Mutating a minibinder against a Phyllobacterium protein tyrosine phosphatase

The target is a protein tyrosine phosphatase from Phyllobacterium, possibly a single domain of it. The site has two parts: a helix near the N-terminus, basic at its start and then rich in glycine and hydrophobic residues, and a group of loops bearing several arginines. All structures and binding outcomes here are computed predictions, and none has been measured in an assay.

Target sequence: MKQRTQSARRGSWRKILKGSGAALLVAVLGAGGYYGTMRWQGNFHATIPGELYRSAQPTPSQIAFYQKTYGIKTIINLRGENTGTGWYDKEVLAARDLGVKHVDFRMSSREVLSQDDAAALLAVMKQAEKPVLIHCEGGADRTGLAAALYIAAISHGGEEHAESQFSPLFGHFSVWGNPAYAMDITFEKLEPWLGFPDS

Starting binder sequence: QEILIIIAIIAFPQFKIIMDQIFPGDPDDDDDDDDDDGDDGKYYYYYYYYSYIIKEIFQRLFLIFLILFLLLLEEDEE

Predicted starting complex, target first:
Amino acid sequence: MKQRTQSARRGSWRKILKGSGAALLVAVLGAGGYYGTMRWQGNFHATIPGELYRSAQPTPSQIAFYQKTYGIKTIINLRGENTGTGWYDKEVLAARDLGVKHVDFRMSSREVLSQDDAAALLAVMKQAEKPVLIHCEGGADRTGLAAALYIAAISHGGEEHAESQFSPLFGHFSVWGNPAYAMDITFEKLEPWLGFPDS
Amino acid sequence: QEILIIIAIIAFPQFKIIMDQIFPGDPDDDDDDDDDDGDDGKYYYYYYYYSYIIKEIFQRLFLIFLILFLLLLEEDEE
Repeated sequence: MKQRTQSARRGSWRKILKGSGAALLVAVLGAGGYYGTMRWQGNFHATIPGELYRSAQPTPSQIAFYQKTYGIKTIINLRGENTGTGWYDKEVLAARDLGVKHVDFRMSSREVLSQDDAAALLAVMKQAEKPVLIHCEGGADRTGLAAALYIAAISHGGEEHAESQFSPLFGHFSVWGNPAYAMDITFEKLEPWLGFPDS
Repeated sequence: QEILIIIAIIAFPQFKIIMDQIFPGDPDDDDDDDDDDGDDGKYYYYYYYYSYIIKEIFQRLFLIFLILFLLLLEEDEE
């Protein structure tokens, strides 16, 4: 009786461990595949098809592909002017060669964006010839805030759609202590100004 | 057996991709965030240092998990 009970409990625990381990492995393979594919594709997303696109920092070949495939007319670089750096000079040259307007708007991924700077960013995005591509380095944090502001104040797509731009699905992780949480705080502080007073 | 070993070998790089996504390290936007004064991440360097250590710990724990899981499966086949 005592030995039979221990053997049954050991068999049950082994099944639980095998099931839990297999589930973890499937989750890791699925999530790794998703983020691996996302990185390979430049974190490119059609936020509003035909109007607003978002990505990580694009290479010249990606700019050419986006222009050909989606008709991108304007690139808004949220990393700001970086004349003399390899990535910036190549990006500006690629945009010029393709007839794509290139606009710089420097913003921090680590600091709350002021209402005045948010208004300036909105003006830049509103004036930009569409379709527009917005990007930062990773395409997750500053790009997420810019996309959310665009949805809230330019396209009027609603608060839920705007807030969806702050998602792990784009690579934005709002974990405690992550400086990029400043992007989430910015949107929360601006909600009354954007017309979402009780969200 | 060999299929499970291959899956485990593939799983570690996939786990690393996930950890790099959650903890990307010191981002290259330091120049974008600090265009005037060269502030070497005075507010954030502790976060990136500790997140690197946490990432390394989790990657090693996941490797140990893979080894133990493969050993668990091997015992069942005997």

The binder has 78 residues. Its two helices lie against the target helix and reach the neighbouring loops, while the aspartate-rich loop between them faces target Arg79, Arg106, Arg110 and Arg142. This starting design is the first running best.

Design 1 carries F15W+F69Y+L72M, which is predicted to decrease affinity for the target. In the first helix, Trp15 touches target Val28 as phenylalanine did. In the second, Tyr69 adds hydrogen bonds to the backbone of target Lys18 and Ala22, and Met72 stays against target Leu17 and Lys18. These contacts do not explain the decline, and the mutations are dropped.

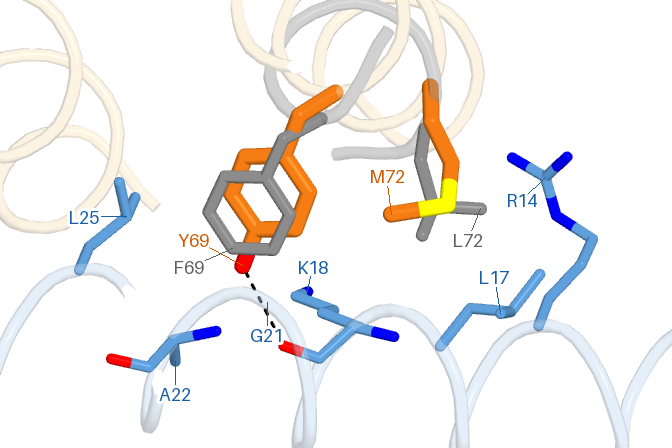
F69Y and L72M beside target Arg14, Leu17, Lys18 and Ala22, with old side chains in gray, new ones in orange and target residues in blue. These views use one predicted model apiece and draw its polar contacts as dashes; the description keeps to bonds found in a majority of the models.

Design 2, Q14H+D28P+L72I, is modelled as binding-neutral. His14 trades the glutamine's hydrogen bond to the backbone of target Gly33 for packing against target Val28 and Leu29. In the binder loop, Pro28 gives up backbone hydrogen bonds but removes a negative charge next to target Glu137. Ile72 keeps target Lys18 and loses Leu17. Gains and losses may cancel, and the running best stands.

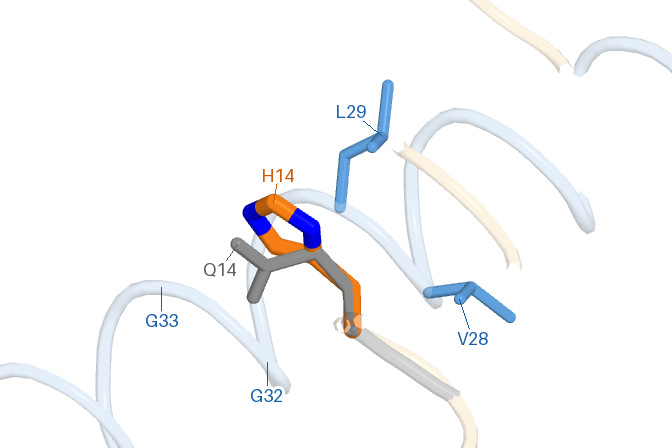
Q14H beside target Val28, Leu29, Gly32 and Gly33.

Design 3, the A11Y+D32Q+D35E variant, is expected to bind far less avidly than the running best. The binder can no longer be placed reliably, so only the old contacts offer clues. Ala11 grazes target Leu25, Val28 and Leu29, where a tyrosine may not fit. Gln32 lacks the charge for the salt bridge to target Arg106, while Asp35 has no lasting contact to lose.

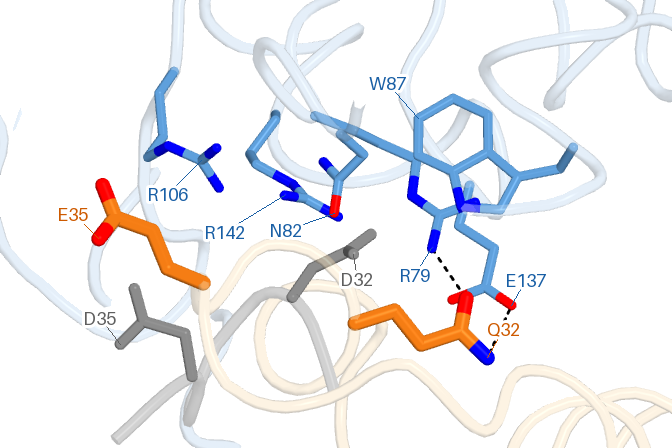
D32Q and D35E with target Arg79, Arg106, Glu137 and Arg142.

In design 4, the S51F+I53K+L71I change lowers predicted affinity. All three positions are in the binder's second helix and start without a stable target contact. Phe51 now reaches target Gly177, but binder Tyr47 loses that same contact, so the new ring may simply displace its neighbour. Lys53 and Ile71 still have no target partner.

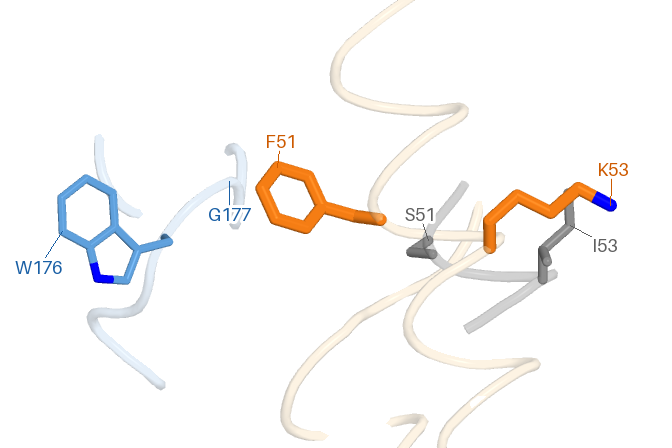
S51F and I53K with target Trp176 and Gly177.

Design 5, I18Y+D30I+D32W, is a large loss for modelled binding. Binder Ile18 sits against target Val28, Ala31 and Gly32, whereas Tyr18 meets Ala31 and Tyr35, and the binder shifts. Trp32 swaps the salt bridge to target Arg106 for packing against Arg110, and Ile30 finds no partner. Tyrosine may be too large for its spot, and removing two acids probably weakens attraction to the target's arginines.

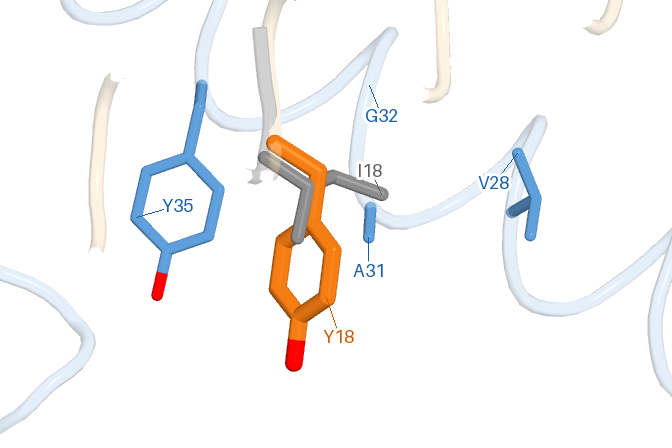
I18Y beside target Val28, Ala31, Gly32 and Tyr35.

Design 6, the D31E+S51N+F69Y variant, is predicted to bind more avidly than the running best. Asp31 only brushes target Arg106. Glu31, one methylene longer, hydrogen-bonds to target Ser108 and Ser109 and forms salt bridges with Arg110 and Arg142. Binder Asp28 and Asp30 also pair with target Arg142. Tyr69 again bonds to the backbone of target Lys18 and Ala22, and Asn51 makes no lasting contact.

The loop's new polar network is a plausible cause, since Tyr69 also appears in the weaker design 1, but no mutation is isolated. All three are carried forward in the new running best.

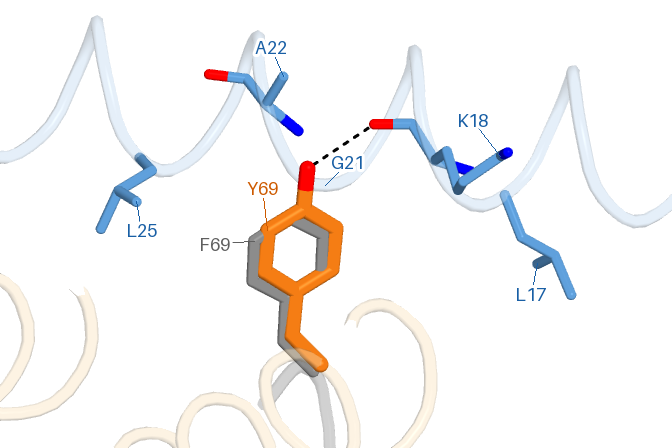
F69Y beside target Lys18, Gly21, Ala22 and Leu25.

In design 7, the Q14F+D28P+D29E change increases computed affinity. Phe14 gives up a hydrogen bond and spreads over target Val28, Leu29, Gly32 and Gly33. Glycines leave a helix backbone exposed, which may suit a flat ring. Pro28 loses the salt bridge to target Arg142 but removes an acid beside target Glu137. Glu29 stays near that same glutamate and gains a salt bridge to target Arg79. D28P was also in the neutral design 2, hinting that the other two mutations matter more. All three join the running best.

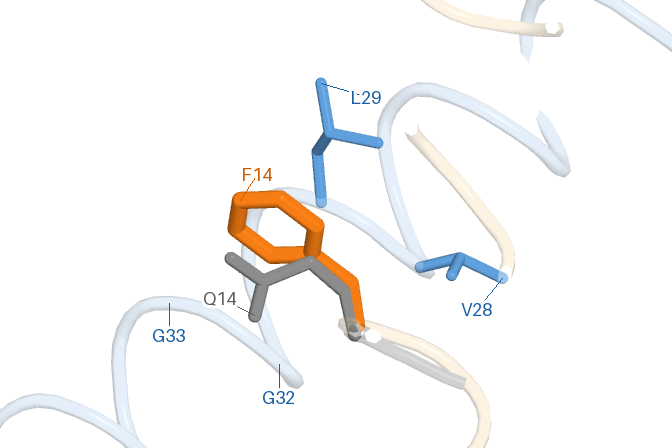
Q14F beside target Val28, Leu29, Gly32 and Gly33.

Design 8, I18W+F65M+D76E, is a severe predicted loss for binding, with no dependable model of the complex. Tryptophan may overfill the space Ile18 occupies against target Val28, Ala31 and Gly32, echoing design 5. Met65 removes a ring from target Gly21, Leu24 and Leu25, while Glu76 keeps the charge that paired with target Arg14 and Lys18.

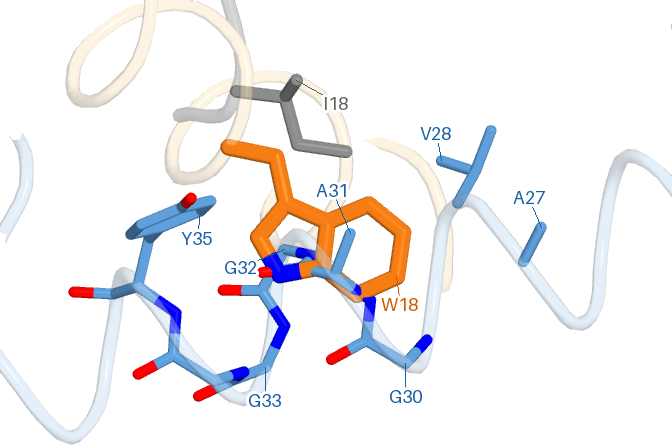
I18W, laid onto the earlier design's pose, with target Val28, Ala31, Gly32 and Tyr35.

Design 9, the F14H+D36L+D40K variant, is expected to bind about as well as the running best. His14 keeps target Val28, Leu29 and Gly32 but misses Gly33, and binder Leu4 and Ile7 lose their contacts with the target helix. Lys40, in the second helix, adds a salt bridge to target Glu111 that may compensate. Leu36 stays clear of the target. Design 7 remains the running best.

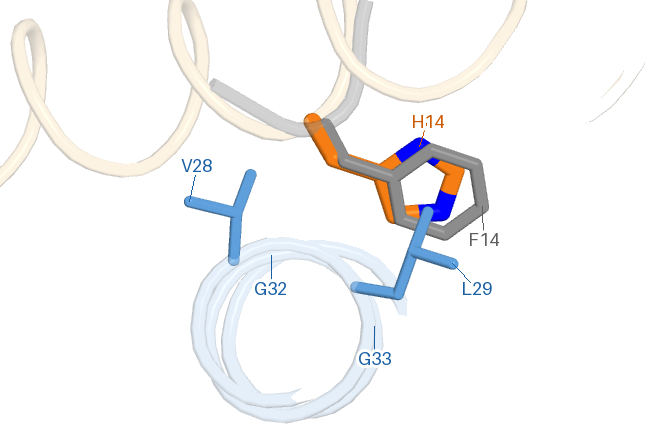
F14H beside target Val28, Leu29, Gly32 and Gly33.

In design 10, the Q1L+I22G+F62P change sharply decreases predicted affinity and leaves the binder's placement uncertain. It removes the side chain of Gln1, which hydrogen-bonds to target Lys18, along with those covering target Phe173 and Val28. Glycine and proline also tend to destabilize helices, and here one falls in each binder helix, so the fold itself may suffer.

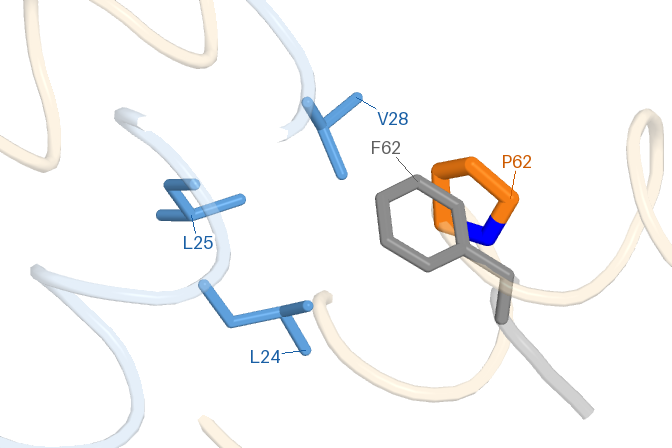
F62P, laid onto the earlier design's pose, with target Leu24, Leu25 and Val28.

Design 11, A11K+I22Y+E75Y, is a large loss for computed binding and yields no trustworthy arrangement. Lys11 would put a long, charged side chain beside hydrophobic target Leu25, Val28 and Leu29. Tyr22 adds bulk at target Phe173, and Tyr75 cannot keep the salt bridge to target Arg14. Together with design 3, this suggests that binder position 11 has little spare room.

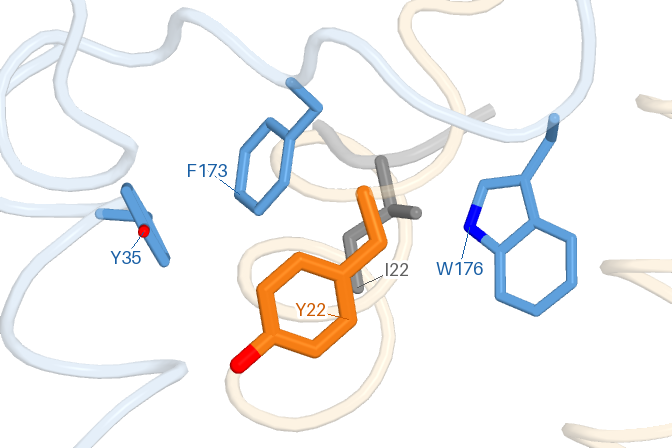
I22Y, laid onto the earlier design's pose, with target Tyr35, Phe173 and Trp176.

Design 12, the I18T+I22F+E31K variant, is predicted to bind less avidly than the running best. Lys31 abandons target Ser108, Ser109 and Arg142 for Thr85, as might follow from reversing a charge beside an arginine. The smaller, polar Thr18 loses target Val28, though it hydrogen-bonds to the backbone of Gly32. Phe22 keeps target Phe173 and adds Tyr35, apparently without making up the difference.

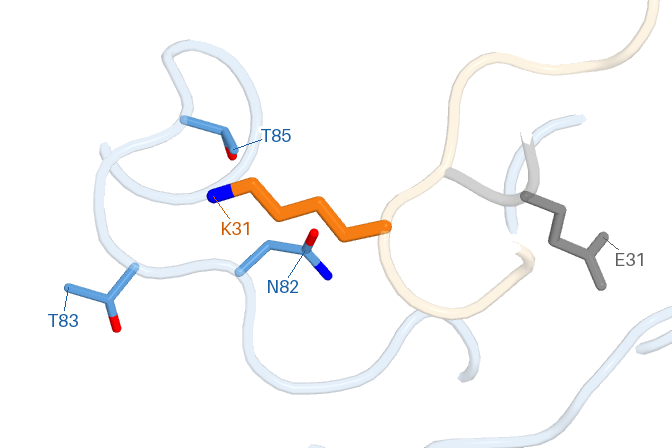
E31K, with the old binder laid onto the new pose, near target Asn82, Thr83 and Thr85.

In design 13, the D30N+Y44A+F62V change greatly reduces modelled affinity. Neutral Asn30 loses the salt bridges to target Arg79 and Arg142. In the second helix, Ala44 hardly reaches target Arg110, where the tyrosine rested, and Val62 falls short of target Val28. Binder Phe15 loses that valine too. Three separate patches weaken together, so the blame cannot be divided.

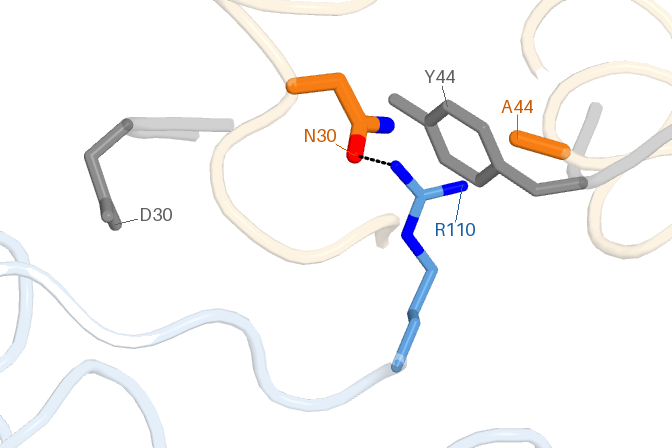
D30N and Y44A, with the old binder laid onto the new pose, shown with target Arg110.

Design 14, F14H+Y44F+Y47Q, is a predicted loss for binding. Binder Tyr47 lies along target Gly177, Asn178 and Pro179, while Gln47 holds only the proline. Phe44 still rests on target Arg110, and His14 again misses target Gly33. Since histidine was tolerated in design 9, the missing ring at position 47 is a reasonable suspect.

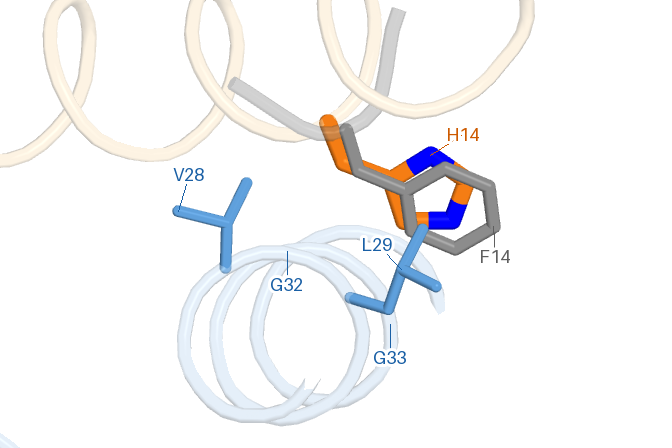
F14H with target Val28, Leu29, Gly32 and Gly33.

Design 15, the D30Q+Y47S+L73D variant, is expected to bind less avidly than the running best. Gln30 forfeits the salt bridges to target Arg79 and Arg142, and Ser47 retains only target Pro179. Asp73 replaces packing against target Lys18 with a salt bridge. The binder shifts, and its Leu4 and Ile7 leave the target helix. The new charge pair seems insufficient to cover these losses.

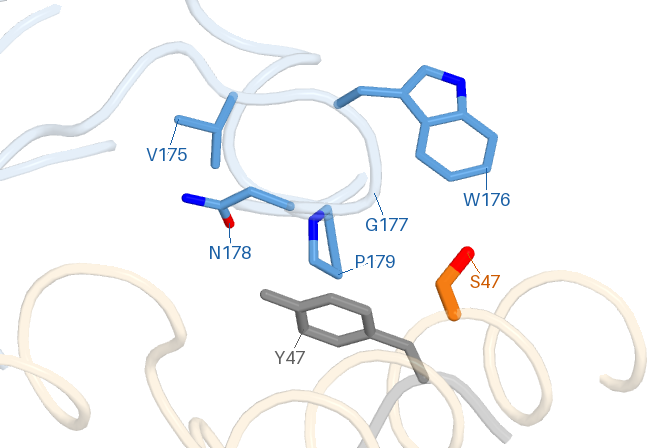
Y47S beside the target loop from Val175 to Pro179.

In design 16, the M19L+Y44F+Y47Q change decreases predicted affinity. Binder position 19, in the first helix, has no stable contact before or after. Phe44 touches target Arg110 and Pro179, and Gln47 keeps target Gly177 and Pro179 but loses Asn178. The shared decline with design 14 points to Y44F+Y47Q, without separating the lost hydroxyl from the lost ring.

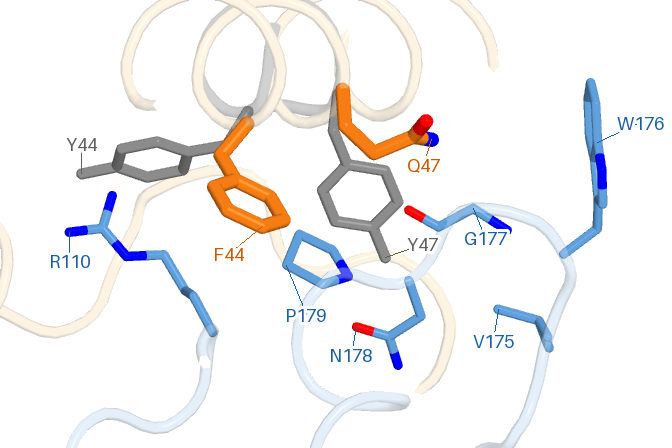
Y47Q and Y44F with target Arg110, Gly177, Asn178 and Pro179.

The overall best is design 7, which carries Q14F+D28P+D29E+D31E+S51N+F69Y relative to the start. It is predicted to bind better than the starting design, and its interface is modelled with confidence.

Final binder sequence: QEILIIIAIIAFPFFKIIMDQIFPGDPPEDEDDDDDDGDDGKYYYYYYYYNYIIKEIFQRLFLIFLILYLLLLEEDEE

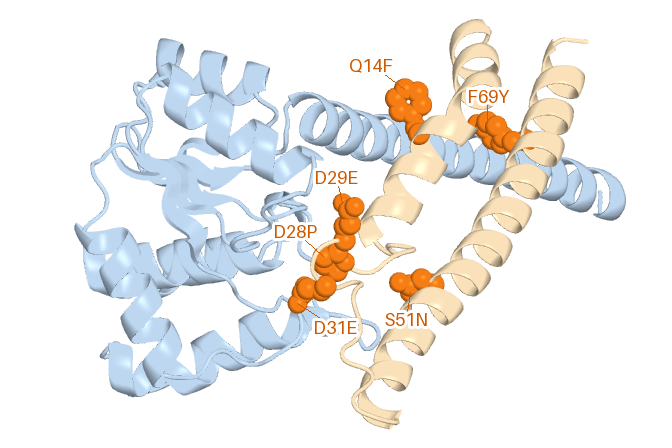
The whole final complex, with the target in pale blue, the binder in pale orange and side chains that differ from the start as orange spheres.

Every design changes several residues at once, so preferences at single positions are inferences. Along the target helix, the predictions favor closely fitted hydrophobic side chains: a ring at binder position 14 over target Gly32 and Gly33, isoleucine at 18, a small residue at 11, and phenylalanines at 15, 62 and 65. Toward the basic end of that helix, binder Tyr69 bonds to the backbone, and binder Glu75 and Asp76 supply salt bridges.

At the target loops, the predictions favor acids at binder positions 29 to 31, facing target Arg79 and Arg142, with glutamate at 31 also reaching target Ser108 and Ser109. They favor keeping binder Ile22 on target Phe173, Tyr44 on target Arg110, and Tyr47 along target Gly177 to Pro179. They weigh against bulk at binder positions 11 and 18, neutral or positive residues at 30 and 31, smaller side chains in place of the rings at 44, 47 and 62, and glycine or proline at the helical contact positions 22 and 62.